# Editing an antibody against an HPr family phosphocarrier protein

The target, from Pelagibaculum spongiae: MNSLTSSISVALCNRKGLHTRAAGKLVAVASQYDSSLKVNFNGRSADGHSIINLLTLGAPVNSVLELVACGDDAEPLLKAIHQLIASGFDEQEETS

The starting antibody Fv: VH: EVQLVESGGGLVKPGGSLKLSCTASGFTFSTYSMSWVRQTPEKRLEWVAFINKDGGRKYYPDTVKGRFTISRDNAENTLYLQMSSLKSEDTAIYYCARERRNRMDYWGLGTTLTVSS VL: DIQMTQSPSSLSASLGGRVTITCKASQDVDEMLAWYQHKPGKGPRLLIHYAKTLEPGIPSRFSGSGSGRDYSFSISNLEPEDVATYYCLQAKKGYSFGAGTKLELK

Backbone model:
Amino acid sequence: MNSLTSSISVALCNRKGLHTRAAGKLVAVASQYDSSLKVNFNGRSADGHSIINLLTLGAPVNSVLELVACGDDAEPLLKAIHQLIASGFDEQEETS
Amino acid sequence: EVQLVESGGGLVKPGGSLKLSCTASGFTFSTYSMSWVRQTPEKRLEWVAFINKDGGRKYYPDTVKGRFTISRDNAENTLYLQMSSLKSEDTAIYYCARERRNRMDYWGLGTTLTVSS
Amino acid sequence: DIQMTQSPSSLSASLGGRVTITCKASQDVDEMLAWYQHKPGKGPRLLIHYAKTLEPGIPSRFSGSGSGRDYSFSISNLEPEDVATYYCLQAKKGYSFGAGTKLELK
């Protein structure tokens, strides 16, 4: 029996957290893969392929998200999402 | 519109072989993983094979592993199931299905395989 | 392997009525659960994925719920086109289908 389920935890590092544009970028990256994606925060769950569902998490900066993927390409999906989140969603925050 | 059309079903004796085809249209076939699922005479649905979009990964349940081979030709938009060492319990309607986000969102109409003496 | 126990095996109900079908998994499937409709001579049709999310174009009289090992599927305001066999599918570890529920109208 192969295992097609993988999970990781990752912290939001962008100033606005999981806001509309960040959720849009997350969904755009996830759409390149065939696996399902579930995003957990504070006992709440969201479909990682749905911008609206992700926004219901209300996750601010420094939130630790649990990402769970199932499918053939679950591991590369999680790696791609981890890289997106670690980069702050490729959004440059204002410099101080 | 998404269309999947299976073909190649028929009557085969136990121990025989048969190759099923599934022609896809209405979507970019090469960007989707695909599966075969069968419906037995008892109306049970059983997944029997999976292939990822470039054909580099294939998975089977133990009931058919070693006897069935899934393959695809992305240039011809066609999915295949090569079946060998057929048994009476392989008698079923065989469907091809498009995979999307860990579920099968579109299925064909099916093609019937009968394995009988 | 994850076994899906689907109940009941058959149902008979009146037009405009409501029916509920259940599936119990042998282990937690974390809402990786879909519902399919199957009519003779056609391929199965995906209605619901992720336990409760309707597929595009599926009427809201279809609904799903549940978590863990226990899942339910309901049809309200039954219509003649709802005569079919319904299957659950777990997608957490490979694919396993429930045995199906045949729905007929009185």

The site spans target strands carrying Thr5, Ser36, Lys38, Asp47, Val68 and Cys70, and loops carrying Asn2, Leu4, Asp34, His49 and Asp72. Numbering is sequential along each chain. Antibody residues are marked heavy-chain or light-chain, and unmarked ones belong to the target.

Every structure and outcome here is computed, not measured. Each mutant is built from and compared with the parent, the best design so far.

## Light-chain H49R and K92Q

Q: Light-chain His49 grazes Asp47, while light-chain Lys92 packs against Thr5 and hydrogen-bonds to it through its backbone. Do H49R and K92Q leave predicted binding unchanged?

A: No, it goes down. The mutant has no reliable pose, and neither edit can be singled out.

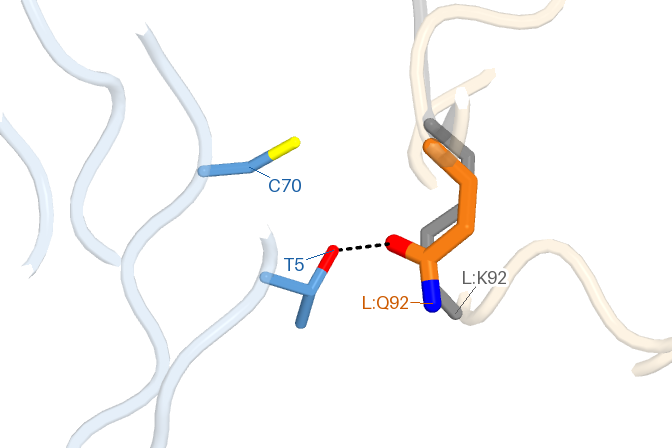
Light-chain K92Q near Thr5 and Cys70, with the old side chain gray, the new one orange and target residues blue. The close-ups each come from a single predicted structure, whose polar contacts are dashed; the text goes by what most predictions agree on, which may be fewer bonds.

## Heavy-chain N52Y

Q: Heavy-chain Asn52, in CDR-H2, only brushes Asp72. Is the N52Y version predicted to bind better than the parent?

A: No, it is a poorer binder in the model. Its placement is uncertain, perhaps because the ring crowds the loop.

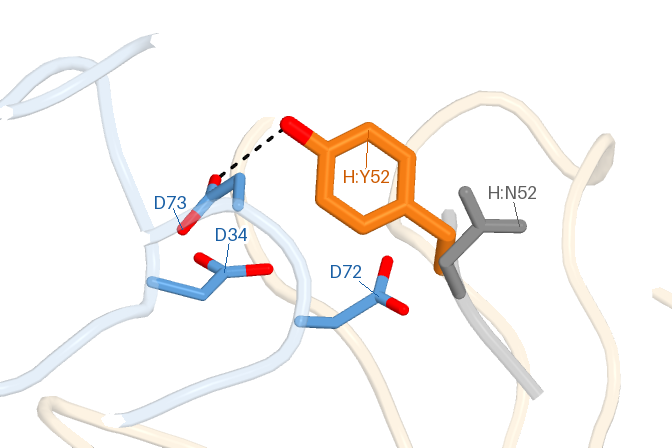
Heavy-chain N52Y near Asp34, Asp72 and Asp73.

## Heavy-chain Y59R

Q: Heavy-chain Tyr59, in CDR-H2, rests on Asn2 and Leu4 and hydrogen-bonds to Asp72. Will Y59R let the antibody engage more strongly in the model?

A: Yes, far more strongly. The arginine still touches Asn2, and now makes a salt bridge with Asp72 and a hydrogen bond to its backbone. Pairing a positive charge with this acid probably explains the gain. This mutant becomes the parent.

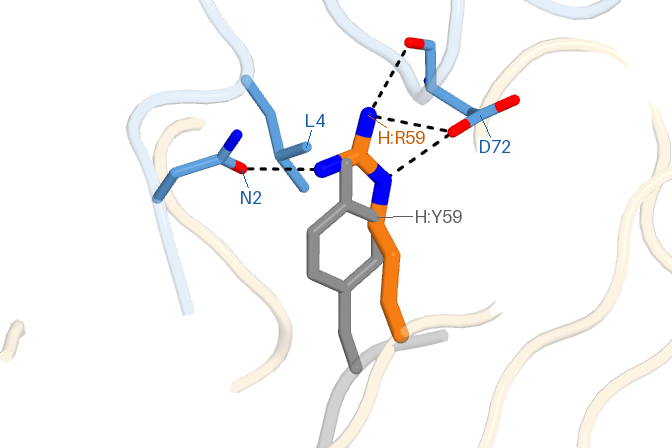
Heavy-chain Y59R near Asn2, Leu4 and Asp72.

## Light-chain Y50R and K92R

Q: Light-chain Tyr50, in CDR-L2, lies against Ser36 and Asp47, and light-chain Lys92 keeps its backbone bond to Thr5. Is predicted binding diminished by Y50R with K92R?

A: Yes, greatly. Light-chain Arg50 only skims Lys38 and Asp47, light-chain Arg92 holds no stable contact, and heavy-chain Arg59 loses its salt bridge. Removing the ring may unsettle the interface, though either edit could be responsible.

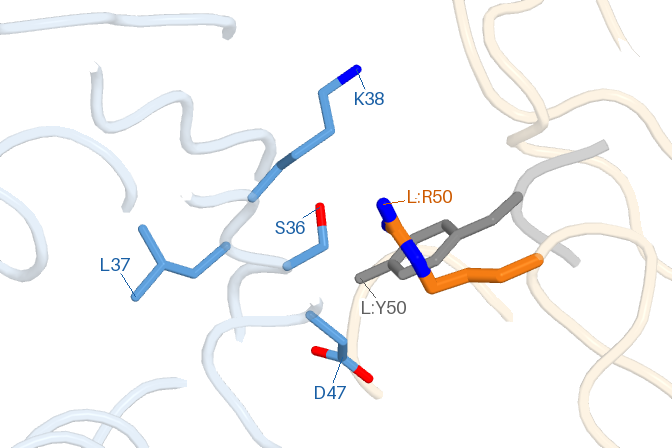
Light-chain Y50R near Ser36, Lys38 and Asp47.

## Heavy-chain F50R and R59V

Q: Heavy-chain Phe50 packs against Asp72, the salt-bridge partner of heavy-chain Arg59. Do F50R and R59V leave predicted binding unchanged?

A: No, it falls sharply, and no convincing pose emerges. Valine cannot form the salt bridge, and the relocated arginine apparently does not compensate.

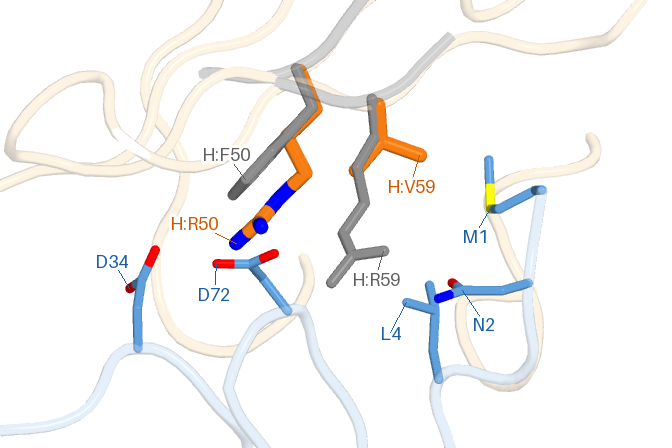
Heavy-chain F50R and R59V, laid onto the parent's pose, near Asn2, Leu4 and Asp72.

## Heavy-chain R57F and light-chain D30E

Q: Heavy-chain Arg57 forms a salt bridge with Asp72, as light-chain Asp30 does with Lys38. Is the version with R57F and D30E a better predicted binder?

A: No, it is much poorer, with no dependable placement. Phenylalanine offers the acid no polar partner, and glutamate lengthens a charged side chain, so either could hurt.

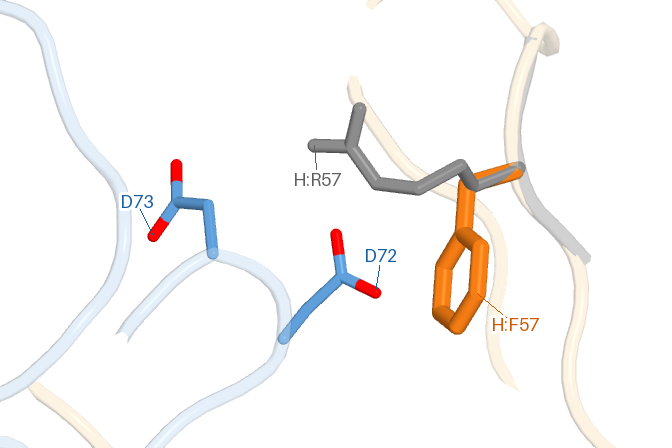
Heavy-chain R57F, laid onto the parent's pose, near Asp72 and Asp73.

## Heavy-chain K53V and light-chain D30V

Q: Heavy-chain Lys53 lightly touches Gln32, Tyr33 and Asp34, while light-chain Asp30 pairs with Lys38. Will K53V and D30V strengthen modelled engagement?

A: No, it is far weaker, and the pose is uncertain. Losing the charge that faces Lys38 is a plausible cause, but it is not tested alone.

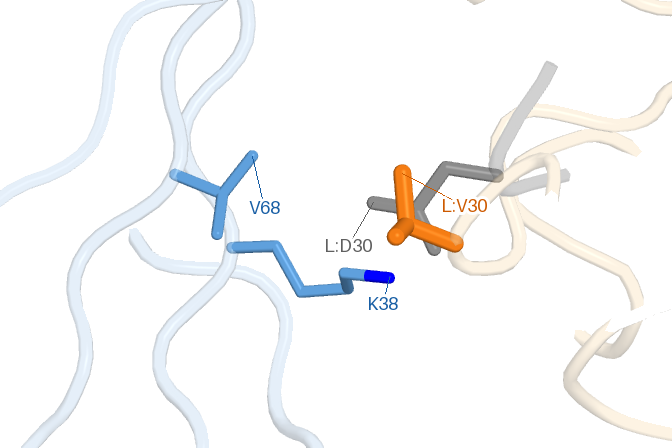
Light-chain D30V near Lys38 and Val68.

## Light-chain G94L

Q: Light-chain Gly94, in CDR-L3, makes glancing contact with Met1. Is predicted binding diminished in the G94L mutant?

A: Yes, severely. The leucine reaches Leu4, but heavy-chain Trp47 loses contact with Met1. The loop may need glycine's small size or flexibility more than another hydrophobic contact.

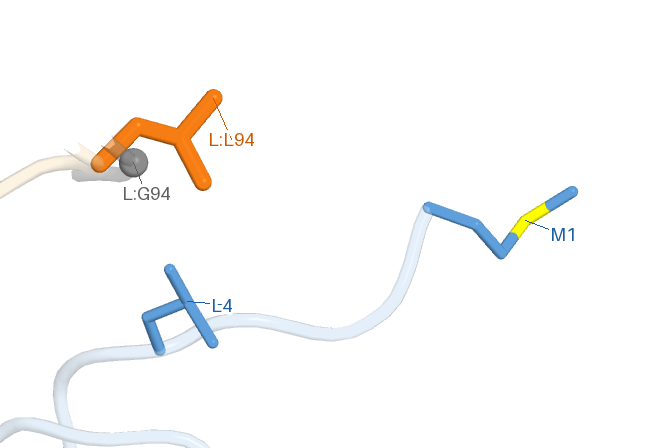
Light-chain G94L near Met1 and Leu4.

## Heavy-chain R59Y and light-chain K92R

Q: Heavy-chain Arg59 holds Asp72 and touches Asn2, and the backbone of light-chain Lys92 bonds to Thr5. Do R59Y and K92R leave predicted binding unchanged?

A: No, it drops steeply. Light-chain Arg92 adds packing and a hydrogen bond at Thr5, while the tyrosine meets Asp72 without a salt bridge. Given the earlier Y59R result, that lost charge is the likelier cause.

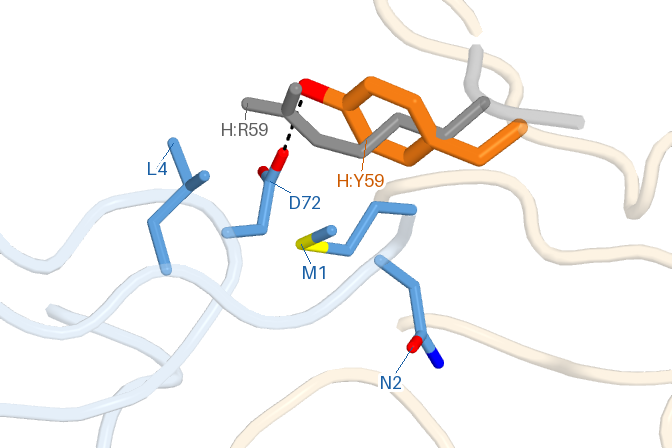
Heavy-chain R59Y near Met1, Asn2, Leu4 and Asp72.

## Heavy-chain N52R and K53R

Q: Heavy-chain Asn52 and Lys53 sit at the fringes of Asp72 and Asp34, respectively. Does the version with N52R and K53R beat the parent in predicted binding?

A: No, it is far poorer. Heavy-chain Arg53 bonds to the Gln32 backbone, but heavy-chain Arg52 hardly reaches Asp72, and heavy-chain Ser33 loses its hydrogen bond to Asp34. Simply placing arginines near acids seems insufficient.

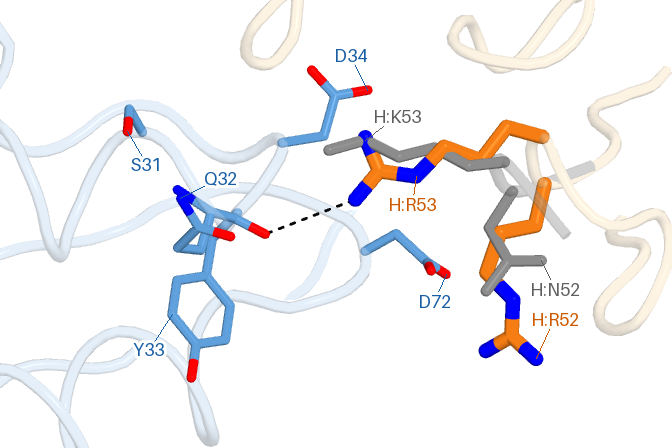
Heavy-chain N52R and K53R near Gln32, Asp34 and Asp72.

## Heavy-chain R101G and light-chain D30S

Q: Heavy-chain Arg101, in CDR-H3, packs against and hydrogen-bonds to His49, while light-chain Asp30 pairs with Lys38. Will R101G and D30S give stronger predicted engagement?

A: No, much weaker. The glycine makes only faint contacts, and the serine none that persist. Heavy-chain Arg57 switches from Asp72 to Asp34, and heavy-chain Arg103 picks up Asp47, suggesting that the antibody shifts once both anchors are gone.

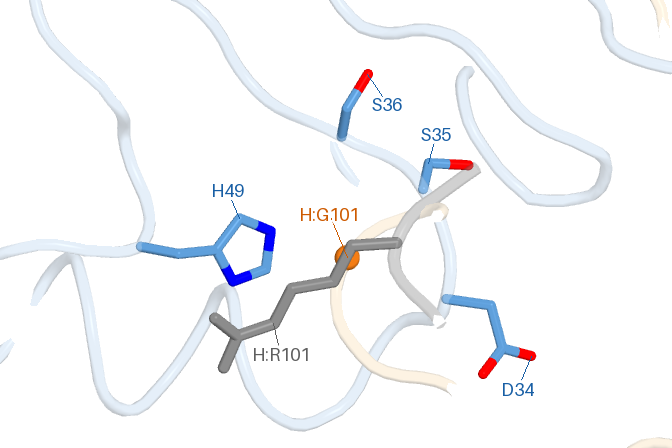
Heavy-chain R101G near Asp34, Ser35, Ser36 and His49.

## Heavy-chain R57H and light-chain M32F

Q: Heavy-chain Arg57 forms a salt bridge with Asp72, and light-chain Met32, in CDR-L1, rests on Cys70. Is predicted binding diminished by R57H with M32F?

A: No, it is enhanced. The histidine still packs against Asp72 and hydrogen-bonds to it. The phenylalanine covers Ser36, Lys38, Val68 and Cys70, and light-chain Glu31 gains a salt bridge with Lys38. Broader coverage of the strands may drive the gain, though the edits are not separated. Both carry forward.

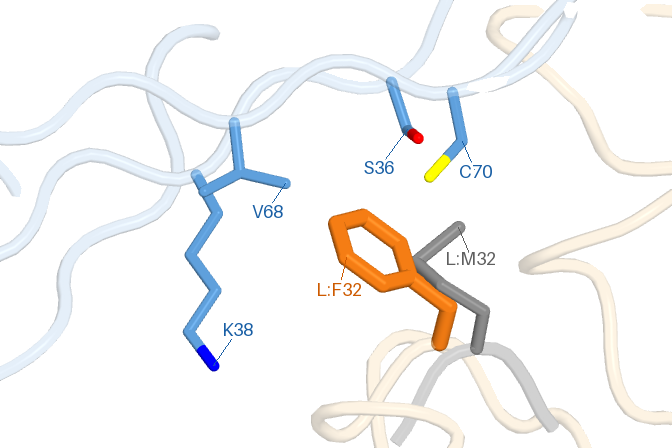
Light-chain M32F near Ser36, Lys38, Val68 and Cys70.

## Light-chain Y50F and K92Y

Q: Light-chain Tyr50 now leans on Asp47, and light-chain Lys92 on Thr5. Do Y50F and K92Y leave predicted binding unchanged?

A: No, it goes up. The phenylalanine contacts both Ser36 and Asp47. The new tyrosine keeps the backbone bond to Thr5 and extends its packing to Cys70. Flat rings seem to suit these strands, although the credit cannot be divided. Both edits join the parent.

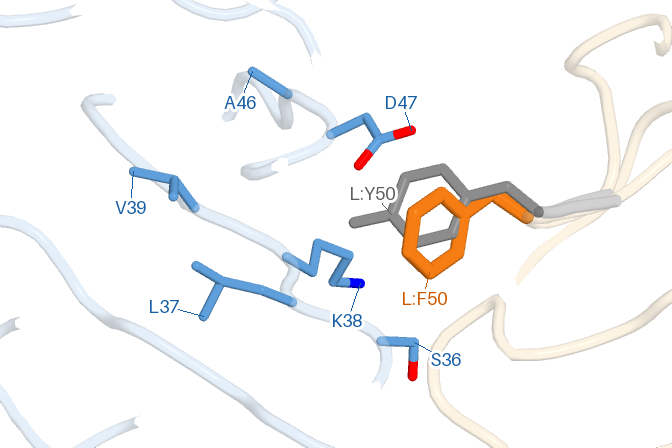
Light-chain Y50F near Ser36, Lys38 and Asp47.

## Heavy-chain R101K

Q: Heavy-chain Arg101 holds His49 and bonds to Asp34 through its backbone. Is the R101K version a better predicted binder?

A: No, they are on par, so the parent stays. Lysine keeps the Asp34 bond and the His49 packing, and trades the hydrogen bond to His49 for bonds to the Ser31 and Tyr33 backbones. Either long, basic side chain appears to serve.

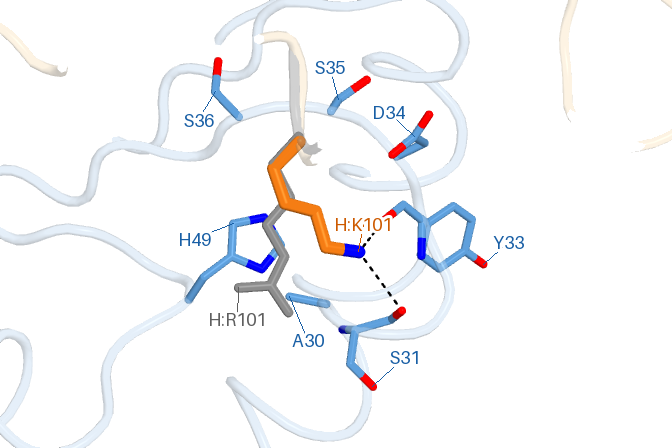
Heavy-chain R101K near Ser31, Tyr33, Asp34 and His49.

## Light-chain F32L and K93D

Q: Light-chain Phe32 spans Ser36, Lys38, Val68 and Cys70, while light-chain Lys93 just grazes Thr5. Will F32L and K93D tighten modelled engagement?

A: No, it is much weaker, without a trustworthy pose. Leucine may cover too little surface, but the charge reversal could also contribute.

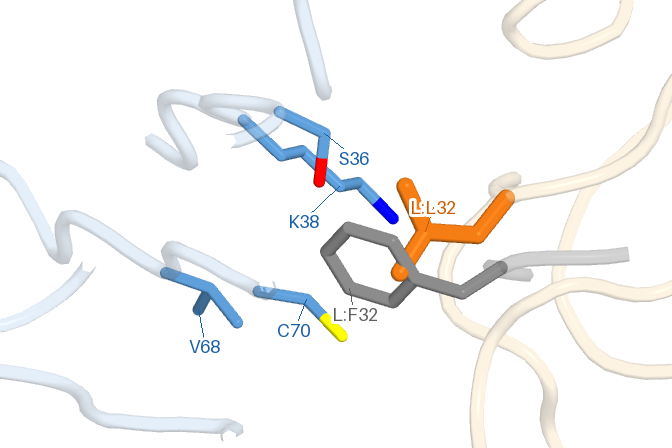
Light-chain F32L near Ser36, Lys38, Val68 and Cys70.

## Heavy-chain N102I and light-chain E31M

Q: Heavy-chain Asn102 nestles against Ser35, Ser36, Cys70 and Gly71 and shares a backbone hydrogen bond with Asp34. Light-chain Glu31 pairs with Lys38. Is predicted binding diminished by N102I with E31M?

A: Yes, greatly, and the antibody has no clear placement. Branched isoleucine may fit this snug spot badly, and methionine cannot keep the salt bridge.

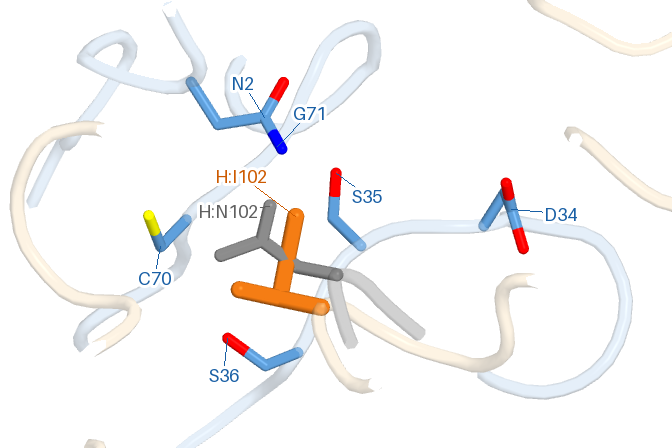
Heavy-chain N102I near Asp34, Ser35, Ser36, Cys70 and Gly71.

## Light-chain F32Q

Q: Light-chain Phe32 lies across the patch around Val68 and Cys70. Does F32Q leave predicted binding unchanged?

A: No, it goes down. Glutamine hydrogen-bonds to Ser36 and still touches Cys70, but gives up packing on Ser36, Lys38 and Val68. With only one edit here, the result suggests that the ring's broad coverage is worth more than a hydrogen bond.

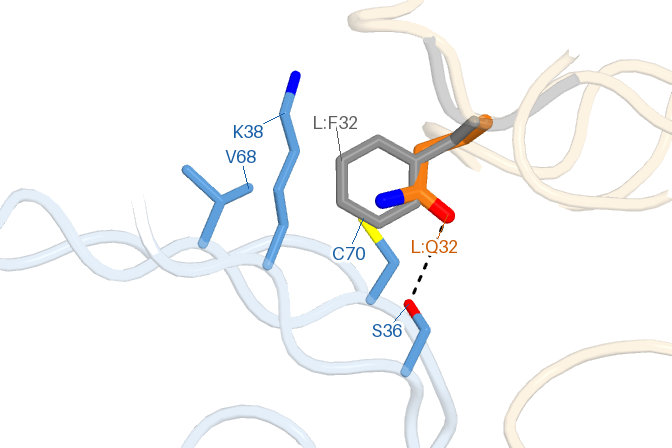
Light-chain F32Q near Ser36, Lys38, Val68 and Cys70.

## What this target wants

The best design carries heavy-chain R57H and Y59R with light-chain M32F, Y50F and K92Y. It has a confidently modelled interface and is predicted to bind far better than the starting antibody.

Its sequence: VH: EVQLVESGGGLVKPGGSLKLSCTASGFTFSTYSMSWVRQTPEKRLEWVAFINKDGGHKRYPDTVKGRFTISRDNAENTLYLQMSSLKSEDTAIYYCARERRNRMDYWGLGTTLTVSS VL: DIQMTQSPSSLSASLGGRVTITCKASQDVDEFLAWYQHKPGKGPRLLIHFAKTLEPGIPSRFSGSGSGRDYSFSISNLEPEDVATYYCLQAYKGYSFGAGTKLELK

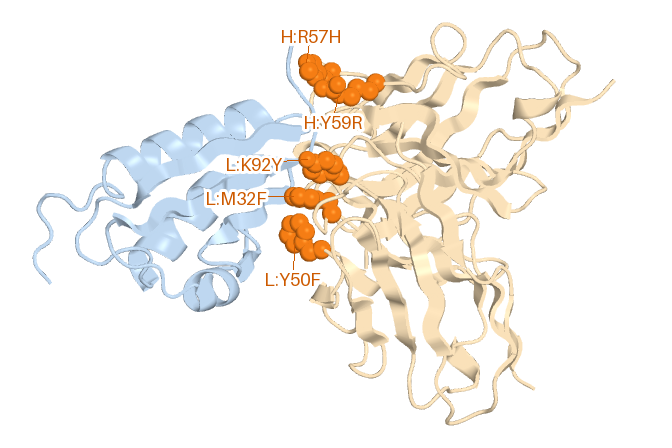
The final complex, with the target pale blue, the antibody pale orange and side chains that differ from the start as orange spheres.

The predictions favor an aromatic center flanked by matched charges. On one side, Asp72 wants a salt bridge from heavy-chain Arg59, supported by heavy-chain Phe50 and a hydrogen-bond donor such as heavy-chain His57. On the other, Lys38 pairs with light-chain Asp30 and Glu31.

Between them, the strands favor rings, most clearly light-chain Phe32 over Val68 and Cys70, accompanied by light-chain Phe50 and Tyr92. In CDR-H3, the modelled interface keeps heavy-chain Asn102 against Asp34 and its neighbors, and accepts arginine or lysine at heavy-chain position 101 beside His49.

The predictions argue against bulk at heavy-chain position 52 or light-chain position 94, and against giving up the ring at light-chain position 32. They also discourage removing the charges that face Lys38 or the arginine at heavy-chain position 59, though those losses were only tested alongside other edits.